A phenylalanine on a loop of the target, a head-tail adaptor protein from Sulfuricurvum sp., rests against the framework of a designed nanobody. Around it lies a binding site built from loops, strands and a short stretch of helix.

Target sequence: MRHKIEFVTIGEIRGAMGGVSEGETHFDDARAEIKPISGGERFMSNQLFAEATSQIRCRFVAGITRKHKIKFGTRTFDILDVQNKEEKSVELFIVAKEIL

Starting nanobody: EVQLAESGGGLVEPGGSLRLSCAASGRPVSDFIMGWGRQAPGKQRELVATIFPSGTTIYVDSVKGRFTISRDNAKNTVYLQMNSLKPEDTAVYYCNAARIRDGTLKPLSWGQGTQVTVSS

Here is the predicted structure of the unmutated complex.
């Protein structure tokens, strides 16, 4: 099942308009598969990953780093790790944690 | 391939503290999801603390507020600061390097372990 996600860049823009502009700047969009992370059978780690850690899989998007955030509807995710699957620049595997 | 060596274990009284070290070689620790697992006698190994490449940390409830995982990329070393130790923390502690594959944490390397004993 694939969902629309948005990659955003975070920065502050200070202007004469009476304050700080929270700088979620659009970076790119993708269709993504979102999957909860588990520790596997050999390893008692299900409690550790129950705290909303997910693997997000999408098309390759150049320039994605751990400084970006992911938006999915009203939900926001911190990027914990980004990997280019098999160095082929076809897919990204992202480990993310929801900001609650 | 990454090789891991733990140190810093020992015997400590309840309420005491220990700092475990995990020296890595072969690959940078920042390339991996690094963690500390422990195995008490008669029990399965459990992962209790994890640090992601981003620097974000997560812990199981039984150690939150008492244990702190940290990483020094320049020394290629991961630490576990253990405070307010309890007898139930007695275990062999293992350092782990892992990645996520198909939604599952896949351990790639474990150290040999270091014994922590908490007893009066």
């Amino acid at each position: 099942m694939r969902h629309k996600i948005e990659f955003v860049t975070i920065g502050e823009i200070r202007g004469a308009m009476g304050g700080v502009s929270e700088g979620e700047t659009h970076f790119d969009d993708a269709r993504a598969e979102i999957k909860p992370i588990s520790g596997g059978e050999r390893f008692m780690s299900n409690q550790l990953f129950a705290e909303a850690t997910s693997q997000i899989r999408c098309r390759f998007v150049a320039g994605i780093t751990r400084k970006h955030k992911i938006k999915f509807g009203t939900r926001t995710f911190d990027i914990l790790d980004v990997q280019n699957k098999e160095e082929k620049s076809v897919e990204l595997f992202i480990v993310a944690k929801e900001i609650l | 391939e990454v090789q891991l060596a733990e140190s810093g274990g020992g015997l400590v009284e309840p309420g005491g503290s220990l700092r475990l070290s995990c020296a890595a070689s072969g690959r940078p620790v920042s390339d991996f999801i690094m963690g500390w697992g422990r195995q008490a006698p008669g029990k399965q190994r459990e992962l209790v603390a994890t640090i992601f490449p981003s620097g974000t940390t997560i812990y199981v409830d039984s150690v939150k507020g008492r244990f702190t995982i940290s990483r020094d990329n320049a020394k290629n070393t991961v630490y576990l600061q253990m405070n307010s130790l309890k007898p139930e923390d007695t275990a062999v502690y293992y350092c782990n390097a892992a990645r996520i594959r198909d939604g599952t944490l896949k351990p790639l390397s474990w150290g040999q372990g270091t014994q922590v004993t908490v007893s009066s």

All structures here are models, and every statement about binding is a prediction drawn from them, not a measurement. Numbering runs sequentially along each chain and follows no antibody scheme.

At the start, that phenylalanine, target F43, meets nanobody L47 and W110. The nanobody's CDR2 lies over target L48, F49, L80 and V95, while CDR3 hydrogen bonds to the backbone of target S38. Each variant mutates the nanobody and is compared with the template, the best design so far.

The first variant is G103->S in CDR3, where glycine uses its backbone to hydrogen bond with target S38 and Q55. The predicted effect is positive, and this becomes the template. Serine keeps those bonds, touches target K35 and adds a side-chain hydrogen bond to Q55. Its small hydroxyl probably supplies a polar partner without disturbing the loop.

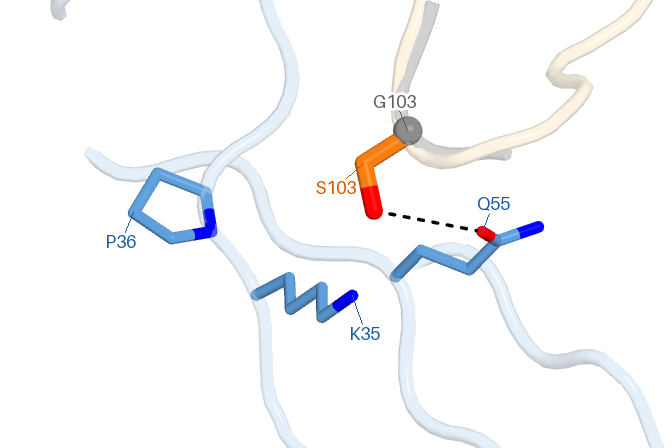
G103->S near target K35, P36 and Q55, with the old side chain gray, the new one orange and target residues blue. Only one of the repeated predictions is pictured each time, with dashes for its possible hydrogen bonds; the text follows the consensus of the predictions, so the two can differ.

The next variant combines S30->V, F52->Y and I100->Y. S30 in CDR1 has no lasting contact, F52 in CDR2 lies against target F49, L80 and V95, and I100 in CDR3 meets target I37, Q55 and V95. Predicted affinity falls sharply. The model cannot place this nanobody reliably. Tyrosine may be too bulky or polar for these largely hydrophobic sites, but no single mutation can be blamed.

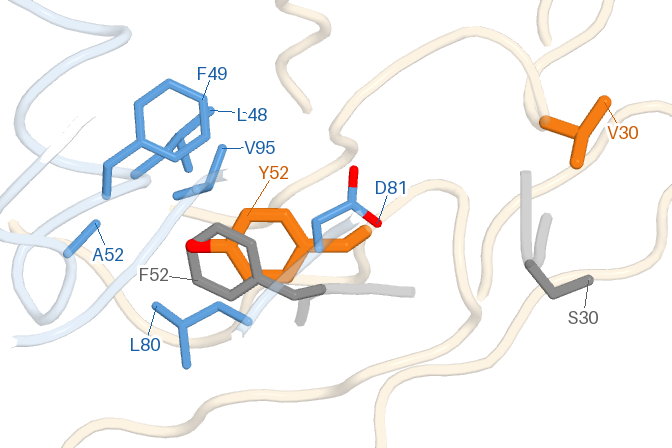
F52->Y and S30->V, shown with target L48, F49, L80 and V95.

I100->V shortens the same isoleucine, and accompanies T104->I at a residue that only grazes target S38, G39 and G40. The pair is computed to be strongly unfavorable. Again no dependable pose emerges. Valine may underfill the space by target I37 and V95, or the new isoleucine may disturb CDR3.

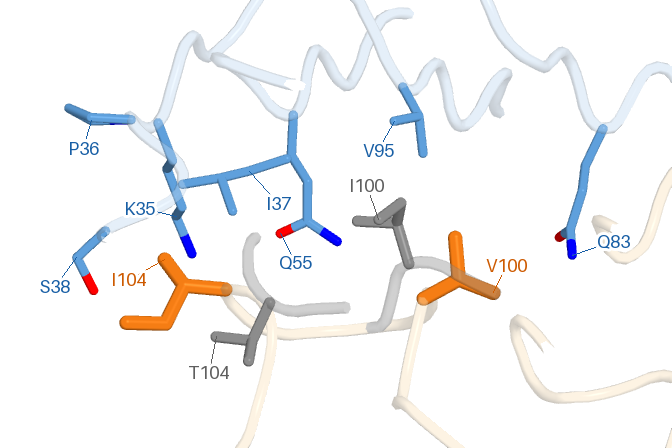
I100->V and T104->I, shown with target I37, S38, Q55 and V95.

P53->V replaces a CDR2 proline lying against target D81, while S103->G removes the serine that reaches target K35 and Q55. The predicted effect is negative. Valine only brushes D81 and Q83, and glycine retains just the backbone bonds. Losing the hydroxyl plausibly contributes, and so may losing the proline's rigidity.

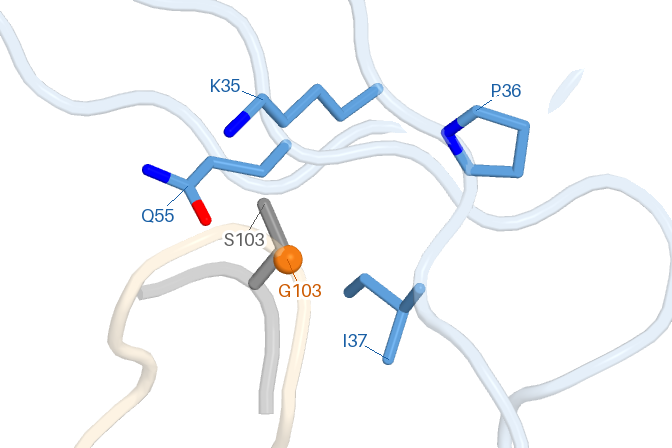
S103->G beside target K35, I37 and Q55.

Another variant joins F52->D, S103->Y and T104->S, altering the ring over target L80 and V95, the serine bonded to Q55 and the threonine near S38. Predicted affinity drops steeply, and the model settles on no trustworthy arrangement. A charge on a hydrophobic patch is likely costly, and tyrosine may crowd position 103, though these effects cannot be separated.

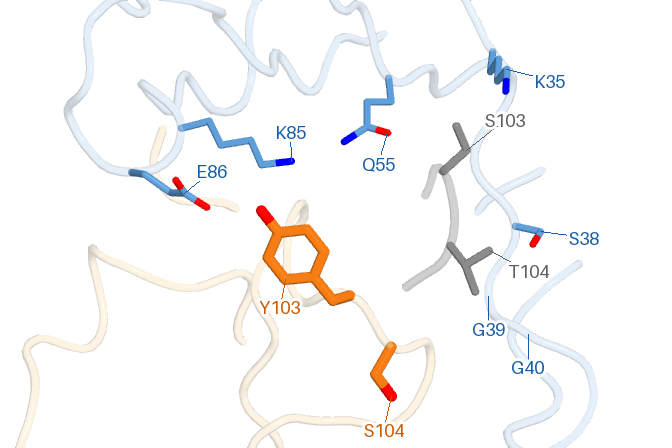
S103->Y and T104->S, overlaid on the earlier pose, near target K35, S38 and Q55.

T50->L and P107->I change a CDR2 threonine that skims target L48 and a CDR3 proline with no stable contact. Together they are computed to be favorable, and both enter the template. L50 now rests against target L48 and F49, and I107 reaches target F43. Each brings an aliphatic side chain to a hydrophobic surface, which probably explains the gain, although their shares are unknown.

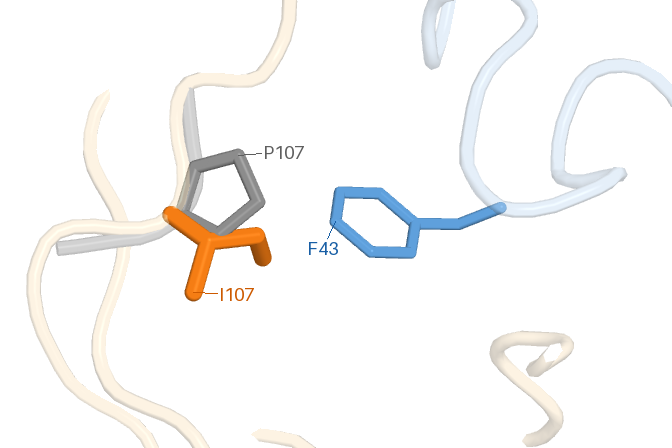
P107->I beside target F43.

T56->S, R99->A and L105->F come next. T56 in CDR2 touches target L80, R99 in CDR3 scarcely reaches target Q83, and L105 contacts target F49 and bonds to the S38 backbone. Predicted affinity is essentially unchanged, so the template stays. S56 hydrogen bonds to target R66 and the L80 backbone, and F105 adds contact with target M44 and a backbone bond to G40. However, A99 has no steady partner and nanobody I100 loses contact with target Q55, so gains and losses may cancel.

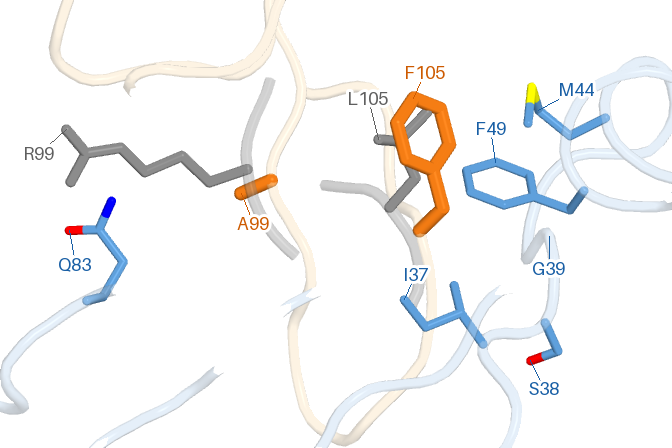
L105->F and R99->A, shown with target S38, M44, F49 and Q83.

S103->G is now paired with L105->F, changing the serine bonded to target Q55 and the leucine against target F49. The combination is computed to be unfavorable. F105 touches target G39 and F49, and both positions keep their backbone bonds to S38. The larger ring apparently does not make up for the lost side-chain bond to Q55.

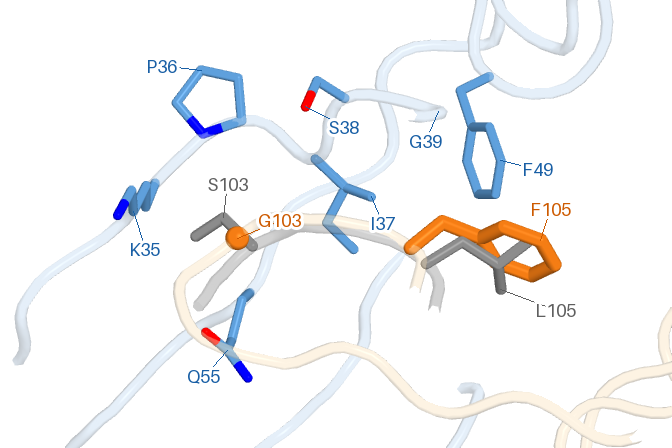
L105->F and S103->G near target S38, G39, F49 and Q55.

T56->V alone swaps a hydroxyl for a methyl group in the residue touching target L80. Predicted affinity falls. Valine still touches L80, so the contacts do not explain the loss. Since the two side chains have similar shapes, the hydroxyl itself may matter.

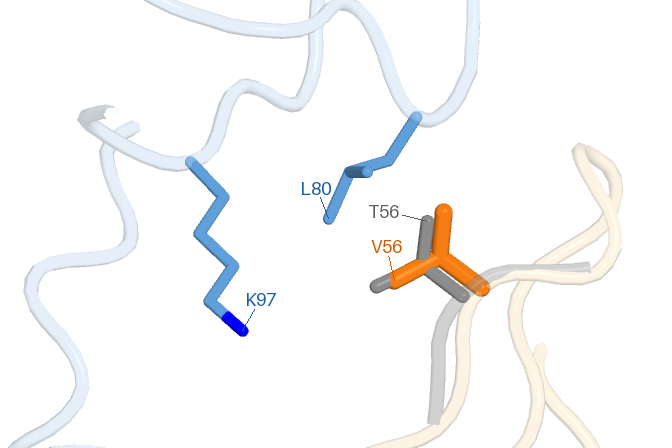
T56->V beside target L80 and K97.

S54->T and T56->R alter two CDR2 residues that touch target L80, with S54 also forming a backbone-to-backbone bond there. The predicted effect is negative. T54 trades that bond for others to target R66 and the L80 backbone, while R56 merely touches L80. Arginine removes the hydroxyl and puts positive charge near target R66 and K97, either of which could offset the new bonds.

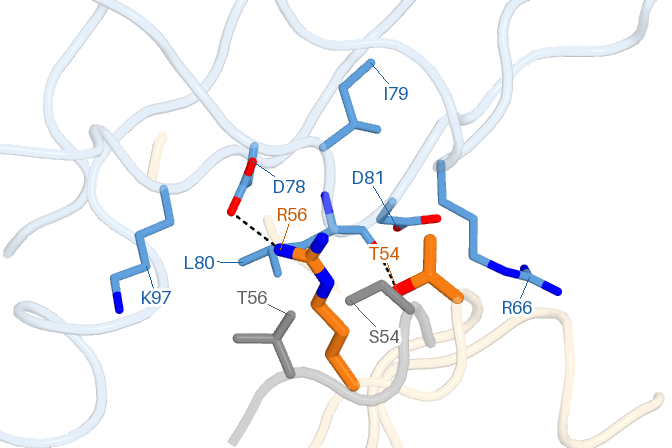
S54->T and T56->R among target R66, L80, D81 and K97.

The following variant carries L50->M, I58->P and R99->Y. L50 contacts target L48 and F49, I58 in CDR2 contacts L48, and R99 lies at the fringe by target Q83. The result is computed to be highly unfavorable. The nanobody shifts, M50 loses target F49, and L105 loses its backbone bond to target S38. P58 reaches target E51 as well as L48, while Y99 stays peripheral. Proline may distort the CDR2 strand, but the cause is not isolated.

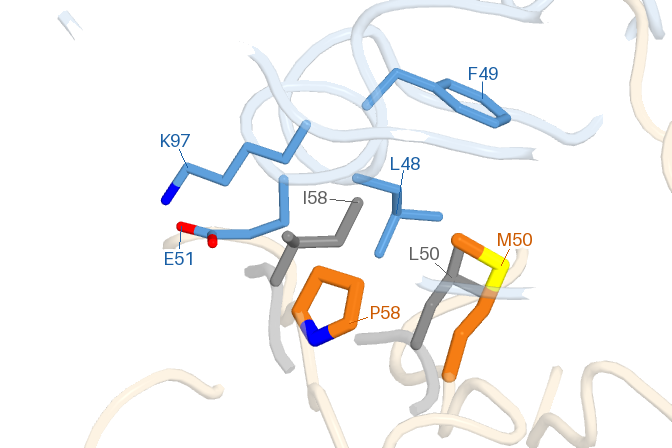
I58->P and L50->M near target L48, F49 and E51.

F52->P, on its own, replaces the ring that spans target L80 and V95. The predicted effect is strongly negative. Proline touches L80 but no longer reaches V95. This site seems to need a large nonpolar side chain, and proline may also strain the backbone.

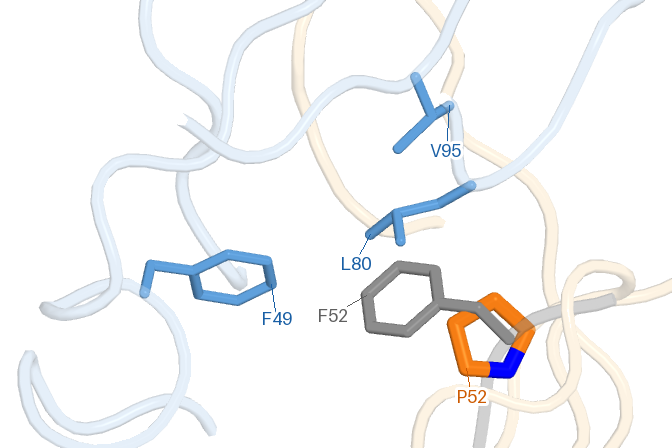
F52->P beside target F49, L80 and V95.

S54->Q is combined with S103->G and L105->F. The outgoing residues contact target L80, Q55 and F49, respectively, and the latter two also bond to the S38 backbone. Predicted affinity rises, and all three mutations pass into the template. Q54 lies against target R66, D81 and V82, bonding through its backbone to R66 and D81 and through its side chain to the V82 backbone. Nanobody T56 gains a bond to R66, G103 keeps only backbone bonds, and F105 meets target M44.

Without S54->Q, the other two mutations were computed to be unfavorable on the same template, so glutamine earns the credit. Its longer side chain probably reaches a strand backbone that serine cannot.

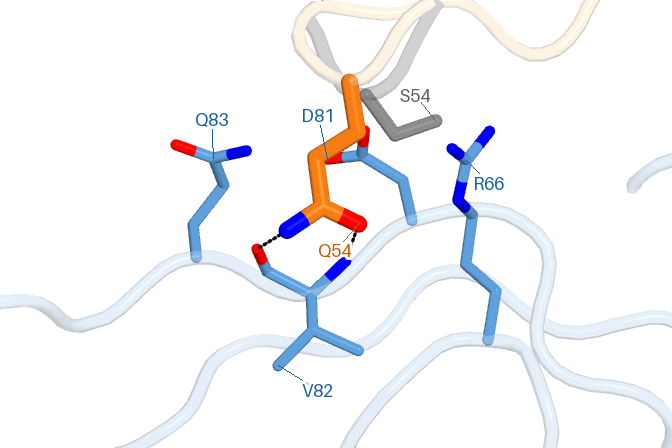
S54->Q, with the old binder overlaid on the new pose, near target R66, D81, V82 and Q83.

T56->V is tried on this template together with K106->R. T56 now hydrogen bonds to target R66 and the L80 backbone, whereas K106 in CDR3 just grazes target E41. Predicted affinity falls markedly. Valine touches R66 and L80 but bonds to neither, nanobody Q54 no longer rests against R66, and R106 finds no steady partner. This fits a role for the hydroxyl, though arginine may share the blame.

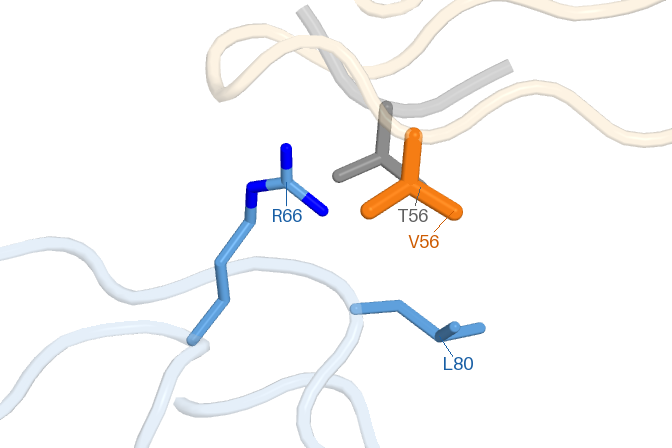
T56->V beside target R66 and L80.

F52->N and F105->N replace the rings lying against target L80, D81 and V95 and against target M44. The predicted effect is large and negative, with no credible pose to inspect. Small polar amides are probably poor substitutes on these mostly hydrophobic surfaces.

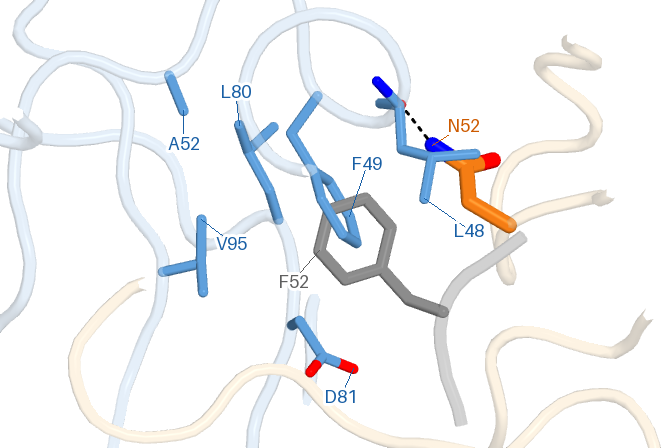
F52->N, shown with target L80, D81 and V95.

K106->R is also paired with I107->F, changing the lysine near target E41 and the isoleucine against target F43. This is computed to be very unfavorable. F107 touches both E41 and F43, and R106 makes no lasting contact. Meanwhile, nanobody L47 loses its packing and backbone bond with F43. The ring may displace that loop from the framework, but K106->R appears in both large losses where it is tried and cannot be excluded.

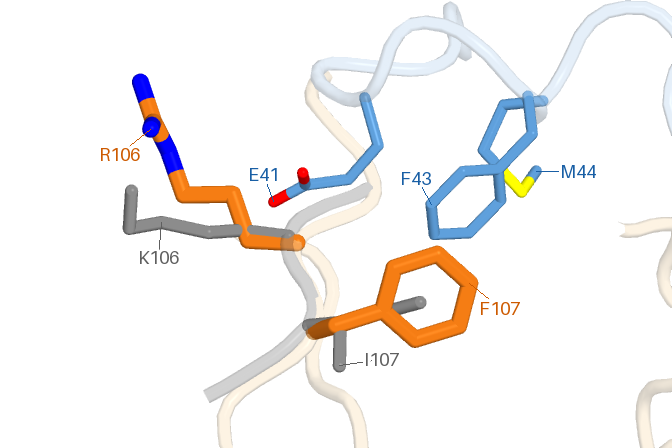
I107->F and K106->R near target E41, F43 and M44.

The best design overall differs from the start by T50->L, S54->Q, L105->F and P107->I, with position 103 back at glycine. Its predicted binding is far better than that of the starting nanobody, and its modelled interface is moderately confident.

Final nanobody: EVQLAESGGGLVEPGGSLRLSCAASGRPVSDFIMGWGRQAPGKQRELVALIFPQGTTIYVDSVKGRFTISRDNAKNTVYLQMNSLKPEDTAVYYCNAARIRDGTFKILSWGQGTQVTVSS

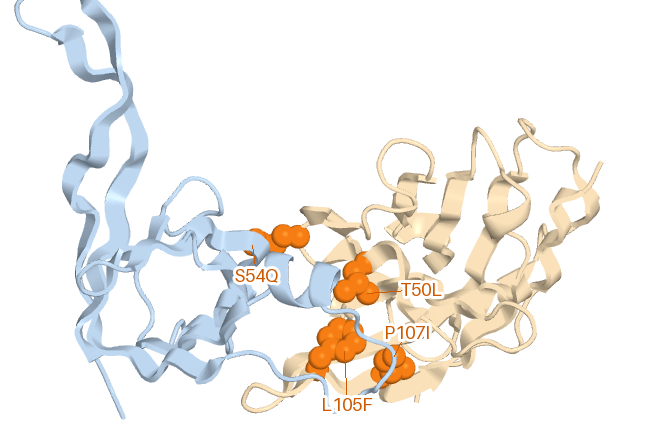
The final complex, with the target pale blue, the nanobody pale orange and side chains that differ from the start as orange spheres.

For this target, the predictions favor hydrophobic cover bordered by hydrogen bonds. Target F43 is covered by nanobody L47, I107 and W110, and target L48 by L47, L50, I58 and V60. Target L80 and V95 suit phenylalanine at nanobody position 52, with isoleucine at 100 spanning target I37 and V95. Along the edge formed by target R66 and L80 to V82, the models prefer glutamine at 54 and a small hydroxyl side chain at 56. Nanobody positions 103 and 105 should keep their backbone bonds to target S38, with serine or glycine at 103 and leucine or phenylalanine at 105.

The clearest mutations to avoid are proline at 52 and valine at 56. Evidence from combined mutations also argues, less firmly, against polar residues at 52, resizing I100, proline at 58, tyrosine at 103, arginine at 106 and phenylalanine at 107.